# Reading an antibody interface with a Dictyostelia NADH dehydrogenase

The starting design is an antibody Fv lying across the helices of its target, a Dictyostelia NADH dehydrogenase (possibly one domain of it).

Target: MEPYSRAELIVSVDSIWSVCERTMYAFEKCKIDNGNDPQACLKYSVSVAGCTQKIMREITKTCKPELDKAVHCVEENNMRTLKCTKETEELFKCFKTNSFEKLVLLIIDLYKN

Starting design: VH: QVQLVQSGAEVKKPGSSVKVSCKASGGSIIYRFISWVRQAPGQGLEWMGWIVSHKDTANYAQKFQGRVIITADESSNTAYMELNSLKSEDTAVYYCAKLAIYLDYGEDDEVTLAFDIWGQGTMVTVSS VL: DIVLTQTPLSLPVSLGDQASISCRSSQSLVNKNGNNNLHWYLQKPGQSPKLLIYKASDRDSGVPDRFSGSGSGTDFTLKISRVEAEDLGVYFCSQTTPQLPITFGAGTKLELK

Co-folded model of the target and the binder:
């Protein structure tokens, strides 16, 4: 399993949140409730990591050019995503078009009656 | 976090129609499955149908086919449920609810859905 | 339609008791990946339902660990290890298999003795 760089994860936050929001909320709530005890929230951190890996795999497969442009931009701007709004928005748009729409179509097909 | 806010309570006569709105905030409904679920007084929950506004695709429970119309307006971020030919047994609280999508870590062709966000409910009373 | 049968329909308890609620399905709820499409909701008096457990055993964000779900296929159980006042209300199981419509159990009212 290939580890993703900090730059890759930072530019992909909107894409990750668009799919993984429930697992991310669960982890954040657990941390608040338990004073950031790492053992108390381990189940949730594992779920966040798994969902994140799946999304990053999709981005790498279908939006590699947009990912690379966004990564290049933040690496040249001291990891400041606000300096790279165009590149991160183009990455999120690519993800929505290629991955999120496919997920919706999959669900429609599975539930066809 | 998405929140769903519904229109206010309604009192209707038999034979009329009702249209309940469900406005989303904190996120777009475009790629979301929005369901309508009703609960008659002292009764359980009954799924009526759902819509995915991006594909303008609605599915209805067979019991409501022909009487219910579920729509969505992307510009106002609002889903609607219209129930026609009302009868006294349609007296219920009507909920809109968003389906969360849980991805399986294995095969890409399997998902799990569960209602994670519910509107506050809209009481519809049908009486003469 | 998939029928979900909950037992008991009423469960009187004292605060601090264990509580156990059963949900049986007329058909298997397991998908191809071994995940169960069975979920638990709590509806407190005067409120909308709220998700407690998804995929039979996974707690939703912010749900205390005194709630646990178990079971597979057609037989499922929700347990509360020590009932608190905020746990009172009606518990519903629900299924979201691709066989529409989505259905719910009749509910189990957890109430004080």
């Amino acid at each position: 399993m290939e580890p993703y760089s900090r730059a890759e994860l930072i530019v992909s936050v909107d894409s990750i949140w668009s799919v993984c929001e429930r697992t991310m909320y669960a982890f954040e709530k657990c941390k608040i409730d338990n004073g950031n005890d790492p053992q108390a929230c381990l189940k949730y951190s594992v779920s966040v990591a798994g969902c994140t890996q799946k999304i990053m795999r999709e981005i790498t497969k279908t939006c590699k050019p947009e990912l690379d442009k966004a990564v290049h931009c933040v690496e040249e701007n001291n990891m400041r995503t606000l300096k790279c709004t165009k590149e991160t928005e183009e990455l999120f748009k690519c993800f929505k078009t290629n991955s999120f729409e496919k997920l919706v179509l999959l669900i429609i097909d599975l539930y066809k009656n | 976090q998405v929140q769903l806010v519904q229109s206010g309570a309604e009192v209707k006569k038999p034979g009329s129609s009702v249209k309940v709105s469900c406005k989303a905030s904190g996120g777009s409904i475009i790629y979301r499955f929005i369901s309508w679920v009703r609960q008659a007084p002292g009764q359980g929950l009954e799924w009526m149908g759902w819509i995915v506004s991006h594909k303008d695709t609605a599915n209805y429970a067979q019991k409501f086919q022909g009487r219910v119309i579920i729509t969505a307006d992307e510009s106002s971020n609002t889903a609607y449920m219209e129930l026609n030919s009302l009868k006294s047994e349609d007296t219920a609280v009507y909920y809109c609810a968003k389906l969360a999508i849980y991805l399986d870590y294995g095969e890409d062709d399997e998902v799990t859905l569960a209602f994670d966000i519910w509107g506050q409910g809209t009481m519809v009373t049908v009486s003469s | 339609d998939i029928v979900l049968t909950q037992t008991p329909l009423s469960l009187p308890v004292s605060l601090g008791d264990q509580a156990s609620i059963s949900c049986r399905s007329s058909q298997s709820l397991v998908n191809k990946n071994g995940n169960n499409n069975l979920h638990w909701y709590l509806q407190k008096p005067g409120q909308s339902p709220k998700l407690l457990i998804y995929k039979a055993s996974d707690r939703d964000s912010g749900v205390p660990d005194r709630f646990s779900g178990s079971g597979s296929g057609t037989d499922f159980t929700l347990k509360i290890s020590r009932v608190e006042a905020e746990d009172l209300g009606v518990y519903f199981c629900s299924q979201t298999t691709p066989q529409l419509p989505i259905t719910f159990g009749a509910g189990t009212k957890l109430e004080l003795k």

Numbering is sequential along each chain. Antibody residues are marked heavy or light, and all others are the target's.

The heavy loops cover a hydrophobic stretch comprising Phe100, Val104, Ile107, Ile108 and Tyr111. CDR-L3 also meets Tyr111, while salt bridges reach Arg22, Lys43 and Glu101.

All structures and binding outcomes here are computed estimates, not measurements. Each candidate is built on and compared with the template, the best design so far.

## 1. Heavy F33R + heavy E110K

What follows from adding positive charges to CDR-H1 and CDR-H3?

Result: The pair is predicted to be deleterious. In the template, heavy Phe33 rests against Val104, Ile107 and Ile108, while heavy Glu110 makes no lasting contact. The candidate cannot be placed reliably, but arginine plausibly suits that hydrophobic patch poorly.

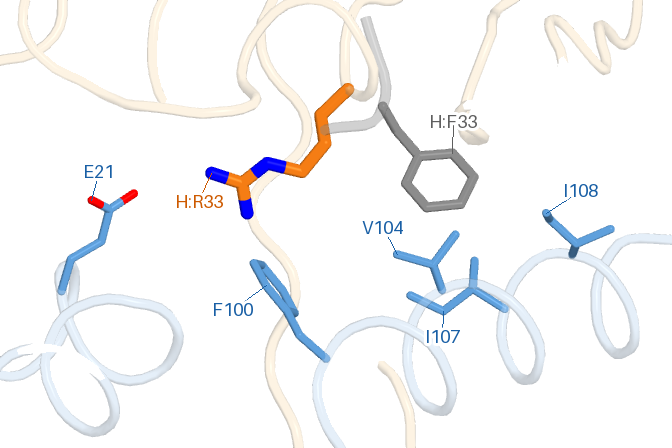
Heavy F33R is overlaid on the template's pose near Val104, Ile107 and Ile108, with the old side chain gray, the new orange and target residues blue. Here and below, any dashes link polar atoms that lie close in one sampled model; the text counts only contacts that most of the models share.

## 2. Light S61R + light L100N

How do two polar replacements in the light loops fare?

Result: The predicted effect is neutral. Light position 61 loses a faint contact with Tyr25, and light Asn100 only grazes Tyr111, where leucine packed. New contacts, including a salt bridge from heavy Asp109 to Lys54, may compensate.

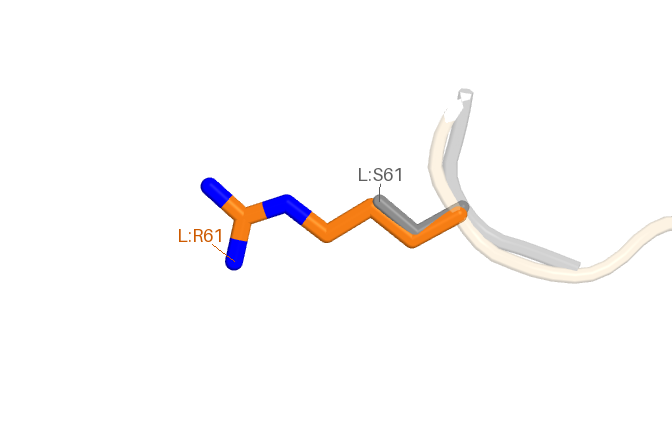
Light S61R is shown with no target residue close enough to draw.

## 3. Light D58W

What happens when a CDR-L2 acid becomes a large aromatic?

Result: This replacement is predicted to be beneficial and enters the template. A salt bridge to Lys43 gives way to packing against Lys43, Tyr44 and Ser47, suggesting that this site rewards surface coverage over charge pairing. Heavy Tyr31 also gains a hydrogen bond to Glu101.

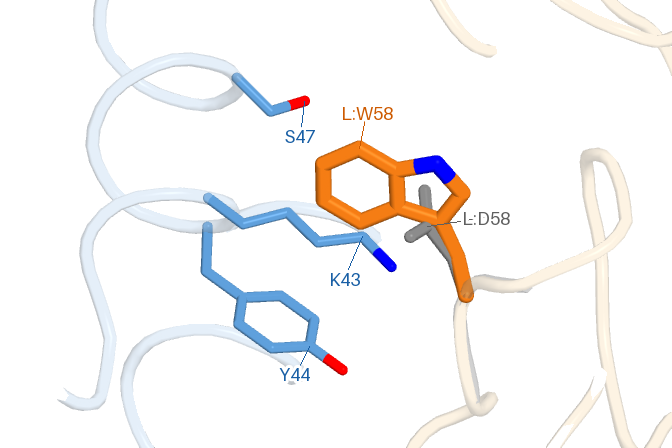
Light D58W appears beside Lys43, Tyr44 and Ser47.

## 4. Heavy Y31I + light P98V

Do branched hydrophobic side chains suit these CDR-H1 and CDR-L3 positions?

Result: Together they are predicted to be strongly deleterious. Heavy Tyr31 had packed against Phe100 and Val104 and hydrogen-bonded to Glu101, while light Pro98 lay against Leu110 and Tyr111. Isoleucine cannot supply that bond, but no dependable pose emerges, and either replacement could be responsible.

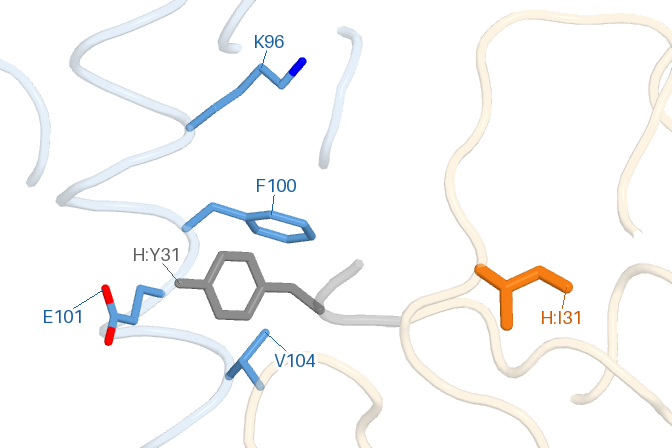
Heavy Y31I is overlaid on the template's pose near Phe100, Glu101 and Val104.

## 5. Light T96Y

What does an aromatic ring do here in CDR-L3?

Result: The prediction is strongly deleterious. Light Thr96 makes a backbone hydrogen bond with Tyr111 in the template. A bulky ring may crowd this spot, though the candidate's placement is too uncertain to tell.

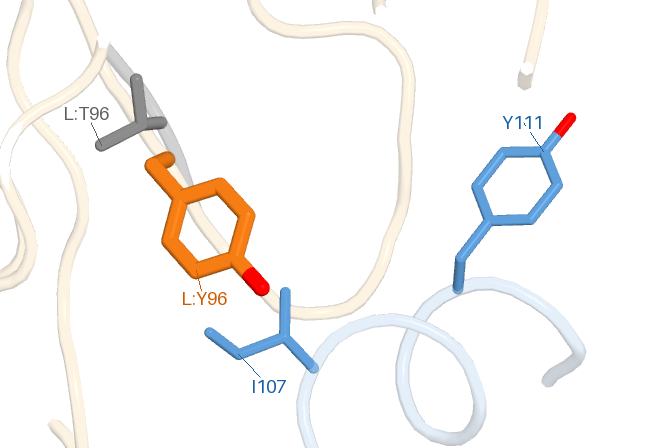
Light T96Y is drawn with Ile107 and Tyr111.

## 6. Heavy Y31E + light D60V

What if CDR-H1 gains an acid and CDR-L2 loses one?

Result: This candidate is predicted to be deleterious. The pose shifts, and heavy Glu31 keeps Phe100 but loses Val104 and Glu101, which may repel it. Light Val60 lacks aspartate's marginal contact with Arg22. Their contributions cannot be separated.

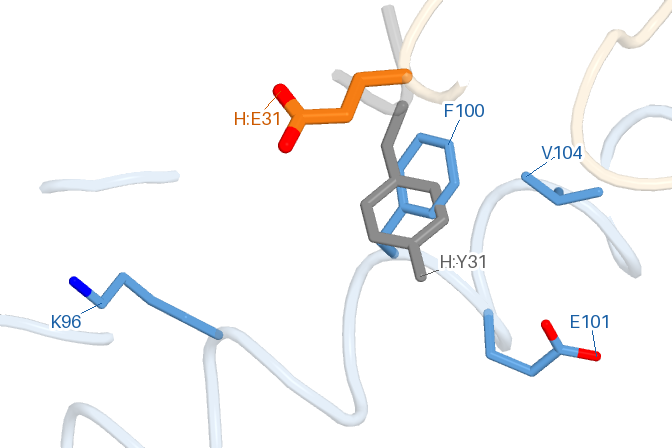
Heavy Y31E appears with Phe100, Glu101 and Val104.

## 7. Heavy F33Y

Does one added hydroxyl in CDR-H1 matter?

Result: It is predicted to be deleterious. No trustworthy pose is available, but phenylalanine's neighbors, Val104, Ile107 and Ile108, probably offer a hydroxyl little room and no side-chain hydrogen-bond partner.

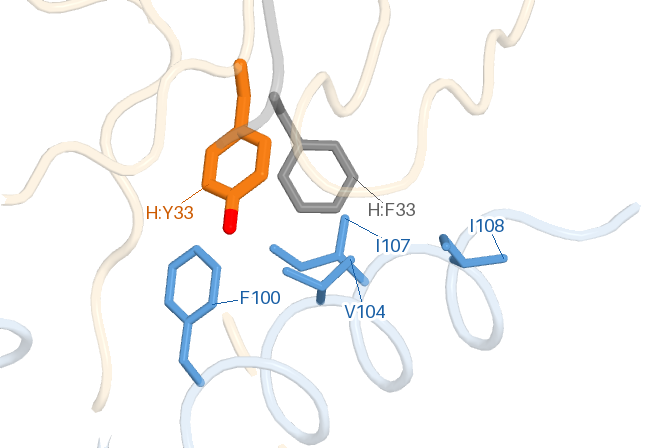
Heavy F33Y is shown near Val104, Ile107 and Ile108.

## 8. Heavy F33L + heavy G106Q

How does leucine fare there, alongside a CDR-H3 glutamine?

Result: A deleterious effect is predicted. Heavy Leu33 retains only Ile107 of the ring's three partners, and heavy Tyr31 loses its bond to Glu101. Heavy Gln106 turns a faint Lys54 contact into a backbone hydrogen bond, apparently too little to offset the losses.

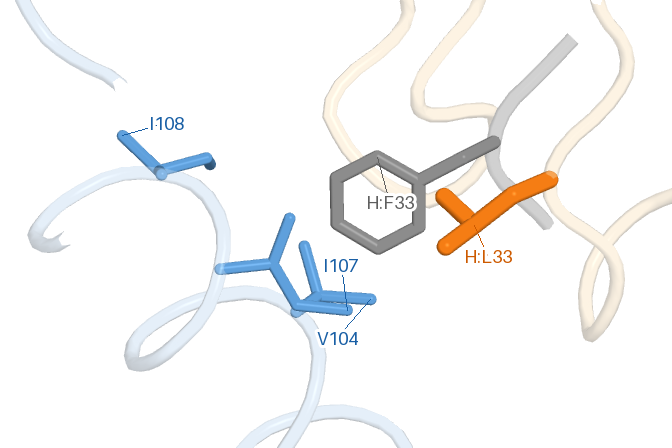
Heavy F33L is drawn with Val104, Ile107 and Ile108.

## 9. Heavy L113Y + light K55N

What comes of enlarging a CDR-H3 leucine while removing a CDR-L2 charge?

Result: The combination is predicted to be strongly deleterious. In the template, heavy Leu113 nestles against Ile107 and Tyr111, whereas light Lys55 merely brushes Ser47. Crowding by tyrosine is plausible, but the paired replacements and an unreliable pose leave the cause open.

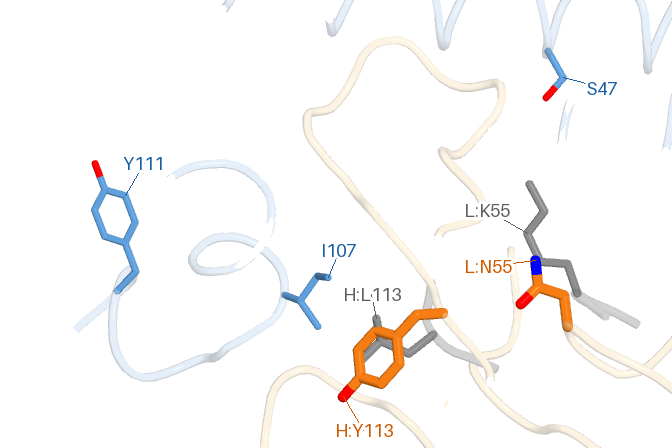
Heavy L113Y + light K55N appear with Ser47, Ile107 and Tyr111.

## 10. Light L100Y

How does tyrosine compare with leucine at this CDR-L3 position?

Result: The replacement is predicted to be neutral. Packing against Tyr111 fades, perhaps balanced by new hydrogen bonds from heavy Asn59 and light Gln99 to the target's backbone. As with asparagine, leucine's packing seems dispensable.

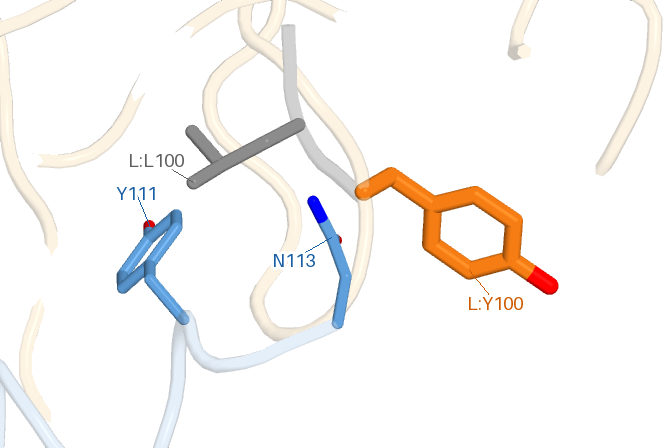
Light L100Y is shown with Tyr111 and Asn113.

## 11. Heavy Y102M + light P98R

What do flexible side chains in both CDR3 loops bring?

Result: They are predicted to be strongly beneficial, and both join the template. Heavy Met102 still meets Arg22, and light Arg98 still meets Leu110 and Tyr111, so their own contacts do not explain the gain. The loops may settle differently, since heavy Asp104, heavy Tyr105 and heavy Asp109 gain packing against Ser47, Val46 and Leu110, respectively.

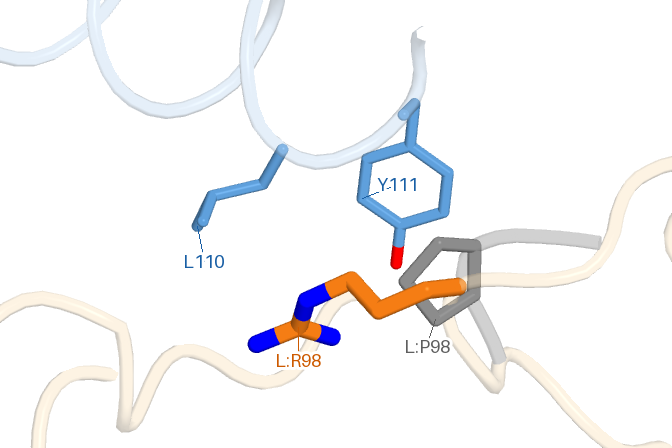
Light P98R appears beside Leu110 and Tyr111.

## 12. Light S61M + light T96V

What if two hydroxyl-bearing residues become nonpolar?

Result: The pair is predicted to be beneficial and is carried forward. Light Met61 reaches Glu21 as well as Tyr25, while light Val96 gives up the backbone hydrogen bond with Tyr111. New backbone bonds link light Arg98 and light Leu100 to Lys112, and heavy Tyr60 to Asn113. This hold on the target's tail may help, though neither replacement can be credited alone.

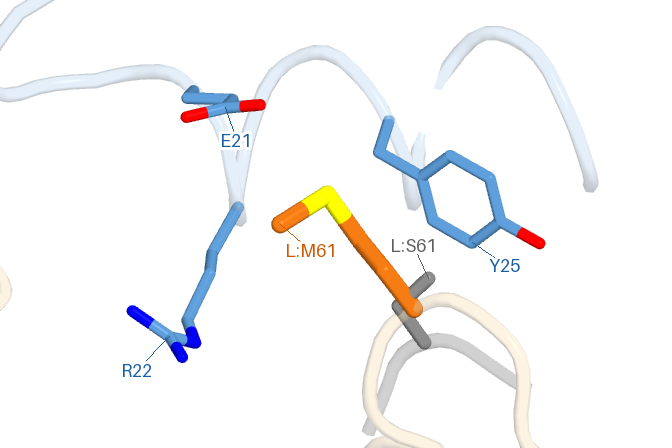
Light S61M is drawn with Glu21, Arg22 and Tyr25.

## 13. Heavy H54L

Does leucine suit this CDR-H2 position?

Result: It is predicted to be deleterious. Leucine packs against Glu101, Val104 and Leu105, where histidine had no persistent contact. However, heavy Thr57 loses Ile108 and heavy Val111 loses Leu110, so the local gain may disturb the wider fit.

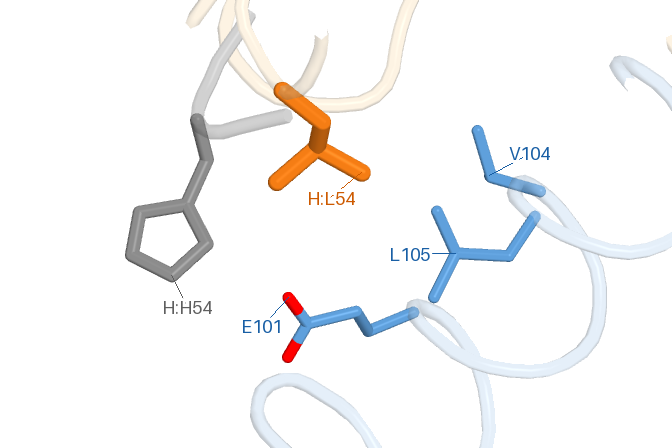
Heavy H54L is shown beside Glu101, Val104 and Leu105.

## 14. Heavy N59Y + heavy V111I

How do larger side chains in CDR-H2 and CDR-H3 fare?

Result: The predicted effect is strongly deleterious. Heavy Tyr59 loses asparagine's hydrogen bond to Asn113, and two backbone bonds to the tail disappear. Heavy Ile111 keeps Ile107 but trades Leu110 for Leu106. A loosened tail may contribute.

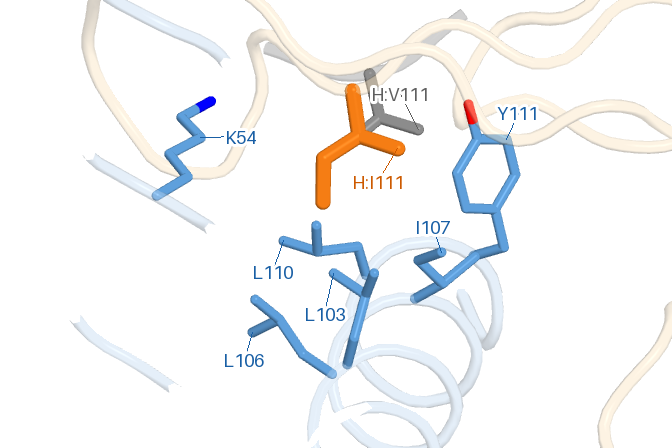
Heavy V111I appears with Leu106, Ile107 and Leu110.

## 15. Heavy N59Y

What does this replacement do alone?

Result: It is predicted to be deleterious, though less so than the pair. The same three bonds to Lys112 and Asn113 vanish, suggesting that asparagine supports this network and that heavy V111I adds harm when paired with tyrosine.

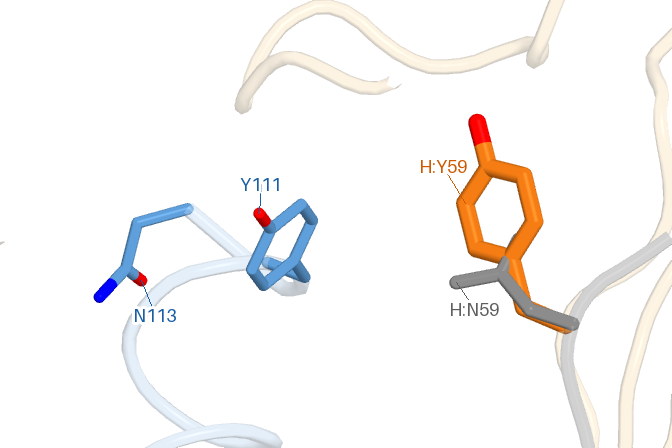
Heavy N59Y is drawn with Tyr111 and Asn113.

## What this target wants

Candidate 12 is the best overall, predicted to bind far better than the starting design, with a confidently modelled interface. It carries heavy Y102M + light D58W + light S61M + light T96V + light P98R.

Final design: VH: QVQLVQSGAEVKKPGSSVKVSCKASGGSIIYRFISWVRQAPGQGLEWMGWIVSHKDTANYAQKFQGRVIITADESSNTAYMELNSLKSEDTAVYYCAKLAIMLDYGEDDEVTLAFDIWGQGTMVTVSS VL: DIVLTQTPLSLPVSLGDQASISCRSSQSLVNKNGNNNLHWYLQKPGQSPKLLIYKASWRDMGVPDRFSGSGSGTDFTLKISRVEAEDLGVYFCSQVTRQLPITFGAGTKLELK

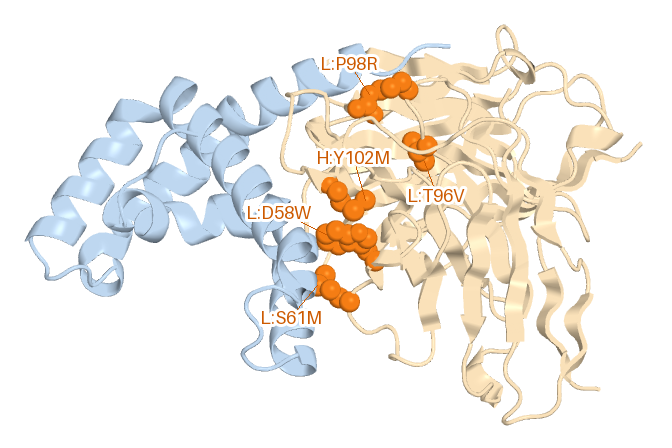
The final complex shows the target in pale blue, the binder in pale orange and side chains that differ from the start as orange spheres.

On the target's hydrophobic helix, the predictions favor the nonpolar ring of heavy Phe33, the hydrogen-bonding ring of heavy Tyr31, and aliphatic heavy Val111 and heavy Leu113, although only the first is tested alone. At the tail, they favor small, polar heavy Asn59 and backbone bonds from CDR-L3, with a compact side chain at light position 96. Light position 100 tolerates variety in the earlier templates.

In CDR-L2, they favor broad packing by light Trp58. Light Met61 with light Val96, and heavy Met102 with light Arg98, are supported only as pairs.

The predictions discourage polar groups at heavy position 33, tyrosine at light position 96 or heavy position 59, and extra local packing that costs contacts elsewhere.